# Designing a nanobody against a dirigent protein

The target was a dirigent protein from the lichen family Parmeliaceae, and the sequence used may represent only one domain of it.

Target sequence: MYPHLVLVLATLLWLPFHPLTTTALAVARHGPIATASNQTQGKSNLKLTPSAGFPNKTLAPSRNFISYHVPHSPTTLQFHSFGSSIPVDELLQTVALAVGVIFKYISKGEGRTPIATGVFVFTHEFLNHDAIEIIVGDFREIGRPMTYHALFDVVRGVGEFMIMPGRKTQEVEFEAEIQGLGYVGTGHVDYKPAEVSTS

Starting nanobody (VHH, 121 residues): QVQLVESGGGLVQAGGSLRLSCAASGFTSNDYDTWWYRQAPGKEREWVAAIIGGNGSTWYADSVKGRFTISRDNAKNTVYLQMNSLKPEDTAVYYCNVEDYIDDRPRPYYWGQGTQVTVSA

Predicted complex (target, then binder):
């Protein structure tokens, strides 16, 4: 199931100028998508930032988490520090675009290689000027570099967690744990709604 | 059965060199990733270097970059860690870890027994 969803999401990145394709996928998941065409024509920015600028967290296994095992992977996400609600269609589109960018590295045979700089920063600004940022950084200094395969599982896992029955799409922080390796990274999803113009 | 054997550790003076080996057996191909870690007494295990089976790329922790070189001999199923310009801070037990992408992914992490490296002042 998820491999087919992943392939469809990766195709969406290859067709950023075809909003009807993105709209059809959003309808299949979450009902009406009347604003999807506006969202598919926004701007995305990928930034690979050096790990030295990313906060190193001491892993704290006693923190209160909501755990989510990412299907078909050795990855478990530990979600905490939930924040503001995010429009579901905007979150799903941002996750789909981010997954698609990561999948390009995997399709070129780089899935097993470390993220070059250790921090993945993906920002998408919608035509209405709402913005969503997905940040994932590895624990390179006290663990090991995160690979693009691991990053792929992390980012798709964020999206899959958020659409589970009873979940809200919202700002969140998380740690990533890989079976047999321990904690390998941390990340967050930030929502920056458009500012209202003053008269 | 998958087995990993590290070797090449020992005592060396600061500024010296050692070559560690991680010999792998029981894999059906040479398409596996090798990660070197080290653990000093009283410290957490830390990553040192990696070589990726698919594309052959090499990666290094900042603390060893320029001094250590990882390489692979596919005919011998052996990964080498050449350690030059050794410092007392490099004193640790060195472990290799192999990530097998051909077998069951949830459990393909294999660890060696470790080999001691001691760098005297």
């Amino acid at each position: 199931m998820y491999p087919h969803l992943v392939l469809v999401l990766a195709t969406l990145l290859w067709l950023p100028f075809h909003p009807l394709t993105t709209t059809a996928l959003a309808v299949a998941r979450h009902g009406p998508i009347a604003t999807a065409s506006n969202q598919t024509q926004g701007k995305s920015n990928l930034k690979l930032t050096p790990s030295a600028g990313f906060p190193n967290k001491t892993l704290a296994p006693s923190r209160n988490f909501i755990s989510y095992h990412v299907p078909h992977s050795p990855t478990t996400l530990q979600f905490h520090s939930f924040g503001s609600s995010i429009p579901v269609d905007e979150l799903l589109q941002t996750v789909a675009l981010a997954v698609g960018v990561i999948f390009k590295y995997i399709s070129k045979g780089e899935g097993r290689t470390p993220i070059a700089t250790g921090v993945f920063v993906f920002t998408h600004e919608f035509l209405n000027h709402d913005a969503i940022e997905i940040i994932v950084g590895d624990f390179r200094e006290i663990g090991r570099p995160m690979t693009y395969h691991a990053l792929f599982d992390v980012v798709r896992g964020v999206g899959e967690f958020m659409i589970m029955p009873g979940r809200k799409t919202q700002e969140v922080e998380f740690e990533a744990e890989i079976q047999g390796l321990g904690y390998v990274g941390t990340g967050h999803v930030d929502y920056k709604p458009a500012e209202v113009s003053t008269s | 059965q998958v087995q990993l054997v590290e070797s090449g550790g020992g005592l060396v003076q600061a500024g010296g060199s050692l070559r560690l080996s991680c010999a792998a057996s029981g894999f059906t191909s040479n398409d596996y990733d090798t990660w070197w870690y080290r653990q000093a007494p009283g410290k957490e295990r830390e990553w040192v270097a990696a070589i990726i089976g698919g594309n052959g790329s090499t990666w290094y922790a900042d603390s060893v970059k320029g001094r250590f070189t990882i390489s692979r001999d596919n005919a011998k199923n052996t990964v080498y860690l050449q350690m030059n310009s050794l410092k007392p801070e490099d004193t640790a037990v060195y472990y290799c870890n192999v990530e097998d992408y051909i077998d069951d992914r949830p459990r393909p992490y294999y660890w060696g027994q470790g080999t001691q490296v001691t760098v005297s002042a």

The site was made mostly of loops. On the target it included R112 to A116, R140 to T147, the helical residue H149, and I178 to L181. Residues are numbered sequentially along each chain, not by an antibody scheme. All structures and binding outcomes described here were computed, and none was measured in an assay.

In the starting model, the binder's D31 and D33 formed salt bridges with target R112, and its E99 formed one with target R144. The binder's W35, Y37 and W47 gathered around the target's R144 loop, while its I52 and W59 covered the stretch from R112 to A116. In CDR3, binder Y101 lay against target R112 and H149, and binder Y109 against target I178, Q179 and L181. Each candidate carried one or more swaps in the binder and was built from, and compared with, the best design so far.

## Candidate 1: Y101N

Under Y101N, the predicted affinity hardly moved. The CDR3 tyrosine had rested against target R112 and H149. The shorter asparagine no longer reached H149, but it stayed against R112 and hydrogen-bonded to it, while binder Y109 lost touch with target Q179. The new polar bond may have offset the loss of aromatic surface. The starting design was retained.

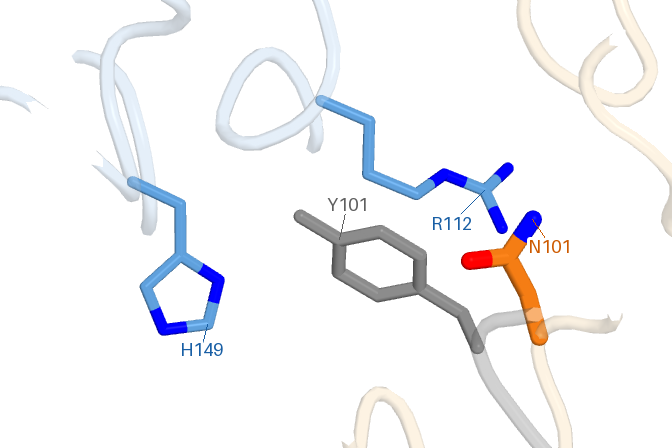
Y101N beside target R112 and H149, with the old side chain in gray, the new one in orange and target residues in blue. Here and below, any dashes link polar atoms that lie close in one sampled model; the discussion ignores those that don't recur across predictions.

## Candidate 2: G53Y

Next, G53Y was examined in CDR2, and modelled binding was essentially unaffected. The glycine had only grazed target R112, and the tyrosine found no lasting partner. Binder Y109 again lost target Q179. There was apparently room for a ring here but nothing for it to grip, so the swap was dropped.

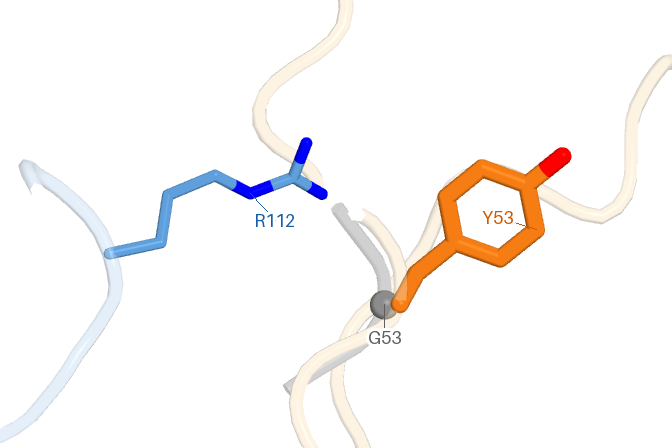
G53Y in the binder, shown with target R112.

## Candidate 3: D100L

For D100L, the prediction was improved binding. Neither side chain at this CDR3 position made steady contact with the target, but other contacts shifted. Binder P108 settled against target P74 and L181, and framework W111 hydrogen-bonded to the backbone of target G180. Binder Y109 meanwhile left target I178 and L181.

The benefit was probably indirect: replacing a charged residue with a hydrophobic one may have changed how CDR3 sat. D100L was carried forward.

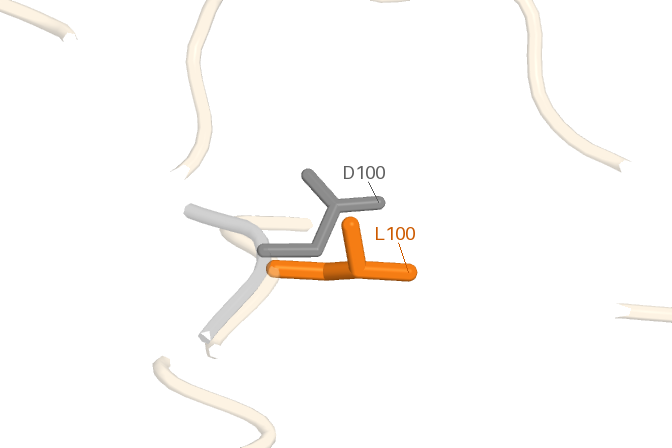
D100L in the binder, with no target residue near enough to be drawn.

## Candidate 4: R105L/Y109L

With R105L/Y109L applied in CDR3, binding was predicted to be enhanced. Binder R105 had lain against target H72 and hydrogen-bonded to it, whereas L105 had no regular partner. At binder position 109, the tyrosine's contact with target Q179 gave way to leucine contacts with G180 and L181. Binder P108 lost its contacts with target P74 and L181, and binder W35 lost target P145.

Leucine is a plausible match for the nonpolar surface of a glycine and another leucine, but this candidate could not separate the two swaps. Both joined D100L in the best design so far.

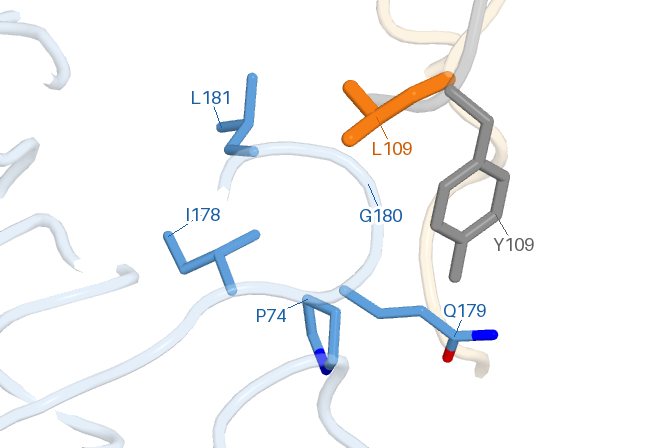
Y109L among target P74, I178, Q179, G180 and L181.

## Candidate 5: R107G

Under R107G, the computed affinity moved upward. The CDR3 arginine had only brushed target H149 and D153, and the glycine made no stable contact. Elsewhere, binder W35 regained target P145 and framework Y37 hydrogen-bonded to the backbone of target G143, although binder I52 lost target T113.

Glycine allows backbone angles that other residues resist. That freedom, or the removal of a bulky positive group, may have helped the binder seat against the R144 loop. R107G was kept alongside the earlier swaps.

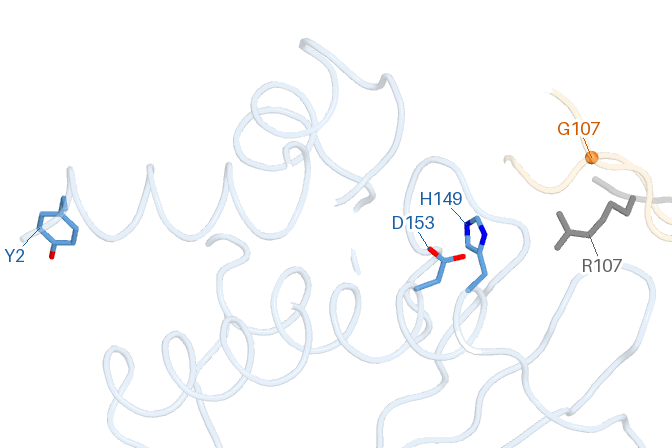
R107G shown with target Y2, H149 and D153.

## Candidate 6: L109V

When L109V was examined, predicted binding was diminished. Valine, shorter by one carbon, did not maintain the leucine's contacts with target G180 and L181. Hydrogen bonds to the target backbone also disappeared, from binder Y37 to G143, binder R45 to I142 and binder W47 to E141.

Binder D33 and Y37 gained close contact with target R112 and R144, respectively, without making up the loss. Hydrophobicity alone seemed insufficient at position 109, where reach probably mattered too. The leucine stayed.

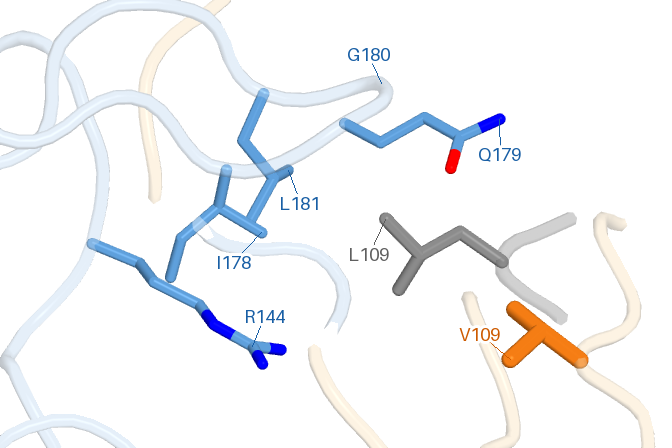
L109V shown with target R144 and I178 to L181.

## Candidate 7: Y32V/Y101L

For Y32V/Y101L, the prediction was greatly weakened binding. In CDR1, binder residue 32 only skimmed target R112 before and after the swap. In CDR3, L101 lay against R112 as the tyrosine had, and binder P106 gained contact with target P74.

These contacts did not explain so large a drop. Both swaps removed an aromatic ring near the arginine, but neither could be blamed individually, and neither was kept.

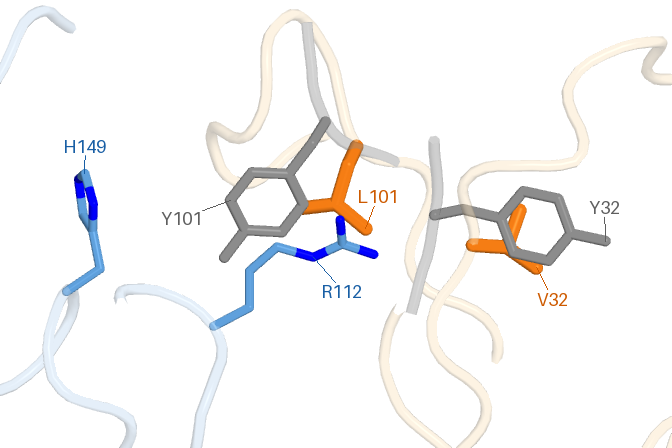
Y32V/Y101L beside target R112 and H149.

## Candidate 8: D33L

With D33L applied, binding was expected to be sharply reduced. The CDR1 aspartate had formed a salt bridge with target R112. Leucine could lie against the arginine but could not pair with its charge. Binder R45 also lost its hydrogen bond to the backbone of target I142.

Binder D104 took up a salt bridge with R112, and binder Y37 and I52 gained contact with target G143 and T113, respectively. The failure of these gains to compensate suggested that the placement of the negative charge mattered. D33 was retained.

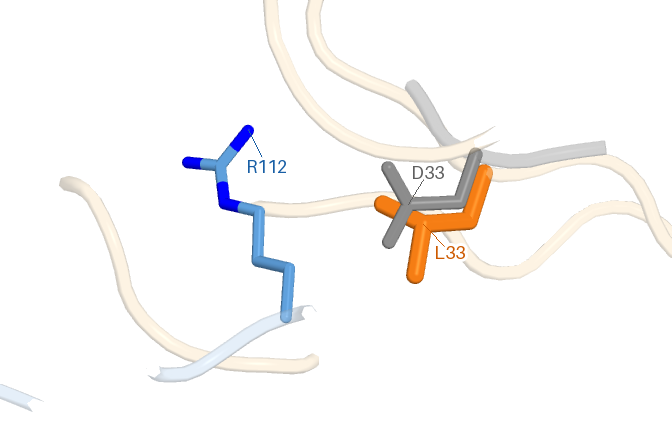
D33L next to target R112.

## Candidate 9: S29N

Under S29N, the modelled affinity stayed about level. Neither serine nor asparagine at this CDR1 position engaged the target consistently, and the only addition was a contact between binder L105 and target Y2. Exchanging small polar residues outside the interface apparently mattered little, and the swap was not adopted.

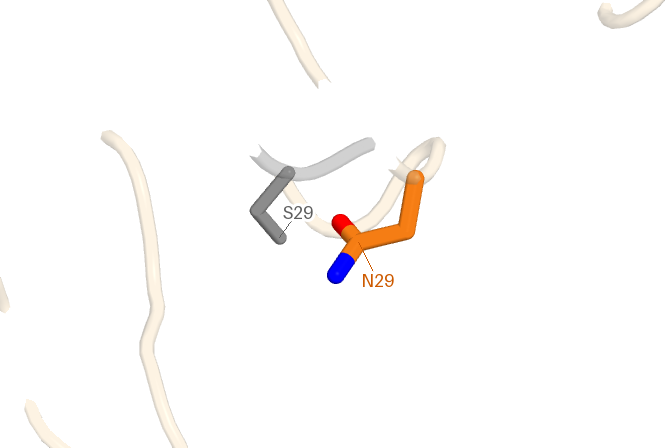
S29N in the binder, with no target residue within drawing range.

## Candidate 10: Y101D

Y101D was examined next, and predicted binding was greatly diminished. The tyrosine had rested against target R112, but the variant could not be placed reliably on the target, so its contacts were unknown.

An aspartate near an arginine might seem attractive, yet binder D31 and D33 already paired with R112. A further negative charge may have been unwelcome beside them, which would fit the earlier tolerance of neutral asparagine, a residue of similar size. The tyrosine stayed.

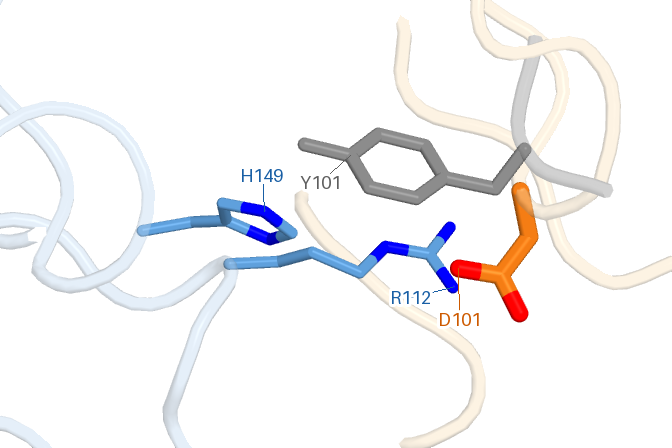
Y101D overlaid on the earlier design's pose, with target R112 and H149.

## Candidate 11: L109Y

For L109Y, which restored the original residue, the computed result was much weaker binding. The tyrosine touched target L181 but gave up the leucine's contact with G180. As with valine, binder Y37, R45 and W47 lost their hydrogen bonds to the backbone of target G143, I142 and E141.

A smaller and a larger side chain had thus disturbed the same bonds, suggesting that leucine's fit helped hold the framework against that loop. This supported a role for Y109L in the earlier paired gain, while leaving the role of R105L unresolved. L109 was retained.

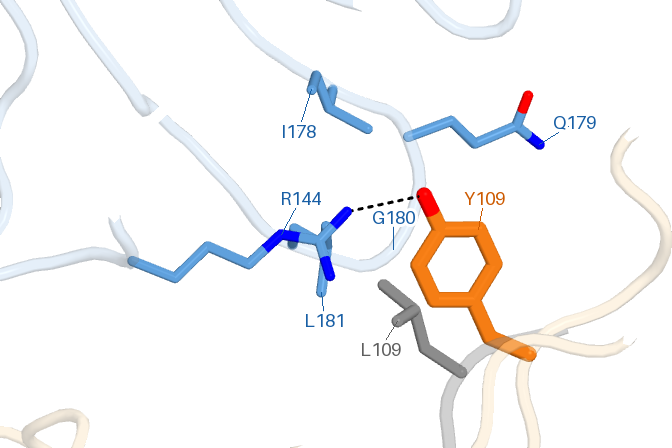
L109Y shown with target R144 and I178 to L181.

## Candidate 12: W59N/Y101D

With W59N/Y101D applied, binding was predicted to be severely reduced. Binder W59 in CDR2 had covered target T113, P114 and A116, and binder Y101 had met target R112. No trustworthy arrangement emerged for the variant.

Asparagine lacks the broad face that tryptophan presents to proline and alanine. However, Y101D alone had already caused a large drop, so the cost of W59N could not be judged. The pair was discarded.

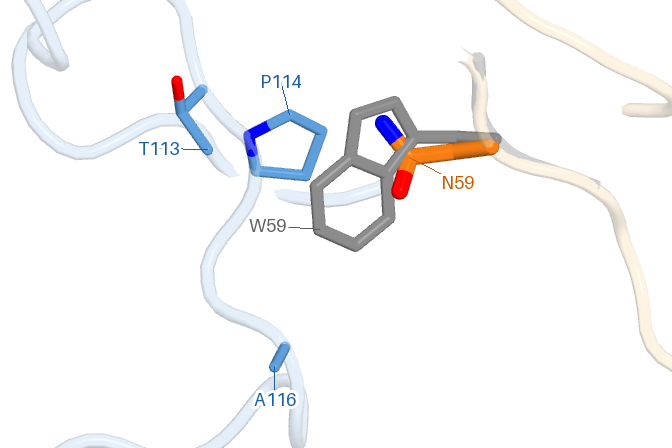
W59N overlaid on the earlier design's pose, with target T113, P114 and A116.

## Candidate 13: Y32W

Under Y32W, the predicted affinity was little changed. Like the tyrosine, the tryptophan made only glancing contact with target R112, and binder W59 lost target T113. A larger aromatic residue appeared acceptable at this edge of the interface but offered no clear gain, so Y32 remained.

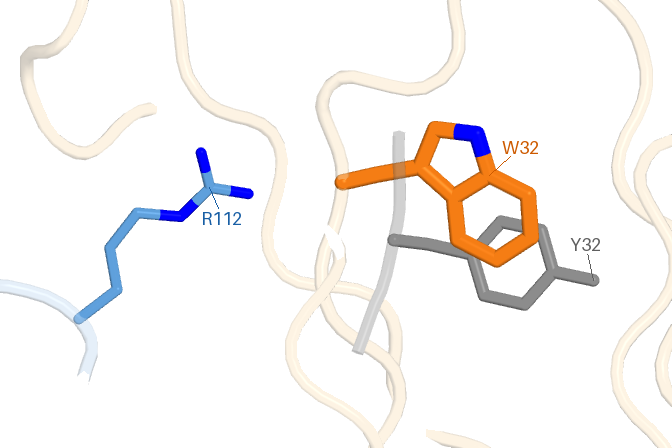
Y32W near target R112.

## Candidate 14: W35M

When W35M was examined, modelled binding was strongly diminished. The CDR1 tryptophan had spanned target R144, P145 and T147, whereas methionine reached only R144. Binder I52 also lost target P114, and new contacts from binder Y37 to target G143 and L181 did not compensate.

A narrow, flexible chain probably could not replace a rigid ring system covering this much of the loop. W35 was kept.

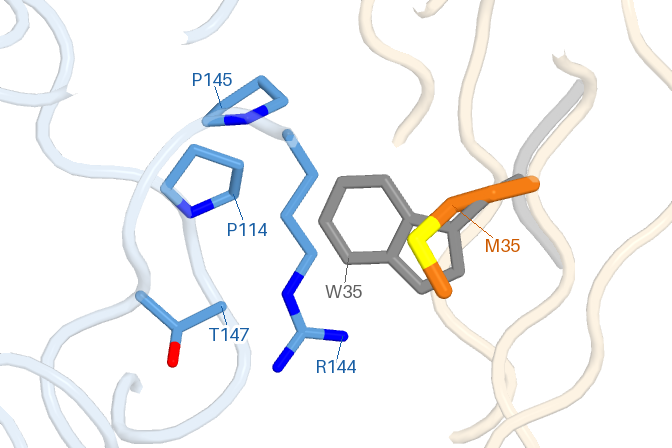
W35M among target P114, R144, P145 and T147.

## Candidate 15: D104R

For D104R, the prediction was weakened binding. The CDR3 aspartate had been in marginal contact with target H149, and the arginine found no steady partner. Binder Y37, R45 and W111 lost their hydrogen bonds to the backbone of target G143, I142 and G180, respectively.

Reversing the charge near an arginine-rich site may have shifted the binder, although the contacts revealed no direct repulsion. The swap was dropped.

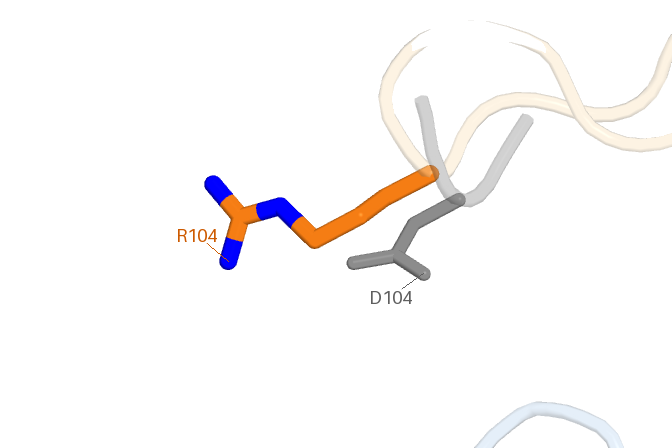
D104R in the binder, with no target residue close enough to appear.

## Candidate 16: Y32S/G53L

With Y32S/G53L applied, binding was expected to be greatly reduced. Binder S32 grazed target R112 as the tyrosine had, while L53 lacked the glycine's faint contact with it. Binder W111 lost target L181, and binder L105 gained target Y2.

These modest changes did not account for the drop. Both candidates lacking a ring at position 32 had fared poorly, hinting that the ring supported the binder's own loops, but each carried a second swap. Neither Y32S nor G53L was adopted.

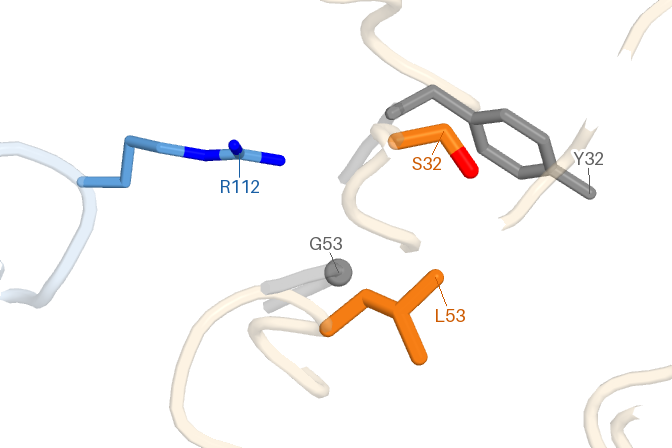
Y32S/G53L shown with target R112.

## Candidate 17: D33Q

Under D33Q, the computed affinity moved downward. The salt bridge to target R112 was replaced by a hydrogen bond to that residue's backbone. Binder D104 again paired with R112 and binder Y37 gained contact with target G143, but binder L109 lost target G180.

The penalty was smaller than with leucine, perhaps because glutamine preserved a polar interaction. Neither neutral residue matched aspartate, which stayed.

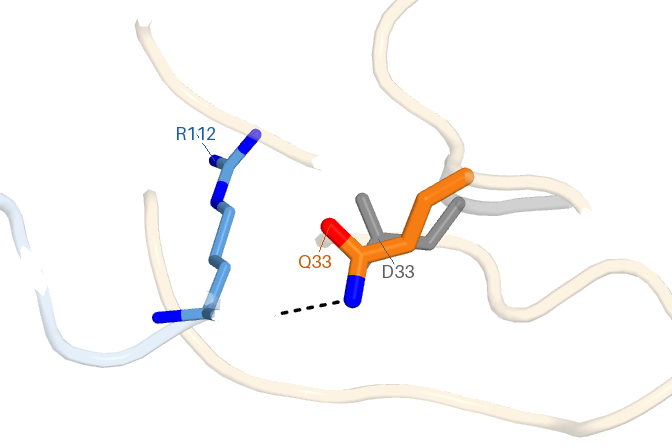
D33Q next to target R112.

## The final design

The best design overall was candidate 5, carrying D100L/R105L/R107G/Y109L, all in CDR3. It was predicted to bind far better than the starting nanobody, and its interface was modelled with confidence.

Final sequence: QVQLVESGGGLVQAGGSLRLSCAASGFTSNDYDTWWYRQAPGKEREWVAAIIGGNGSTWYADSVKGRFTISRDNAKNTVYLQMNSLKPEDTAVYYCNVELYIDDLPGPLYWGQGTQVTVSA

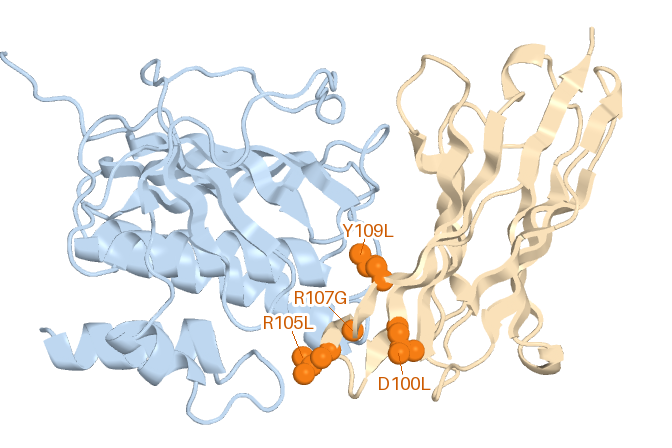
The final complex, with the target in pale blue, the binder in pale orange and side chains that differ from the start as orange spheres.

## What this target wants from a binder

The predictions favored acidic partners for the target's arginines: binder D31 and D33 for R112, and binder E99 for R144. Of these, only D33 was varied, and both neutral replacements were unfavorable. They also favored a broad aromatic side chain at binder 35, covering target R144, P145 and T147, and leucine at binder 109, fitted against target G180 and L181.

Binder Y37, R45, W47 and W111 supplied hydrogen bonds to the target backbone, while binder I52 and W59 covered the loop around target P114. None was varied alone, so the case for keeping them rested on their modelled contacts. Binder Y101 lay against target R112, where neutral asparagine was also tolerated in the starting design. Away from direct contact, the predictions favored leucine at binder 100 and glycine at 107, probably through their effects on CDR3.

The swaps to avoid, according to the predictions, were a neutral residue at 33, methionine at 35, aspartate at 101, arginine at 104, and valine or tyrosine at 109. More tentatively, they favored keeping an aromatic ring at binder position 32.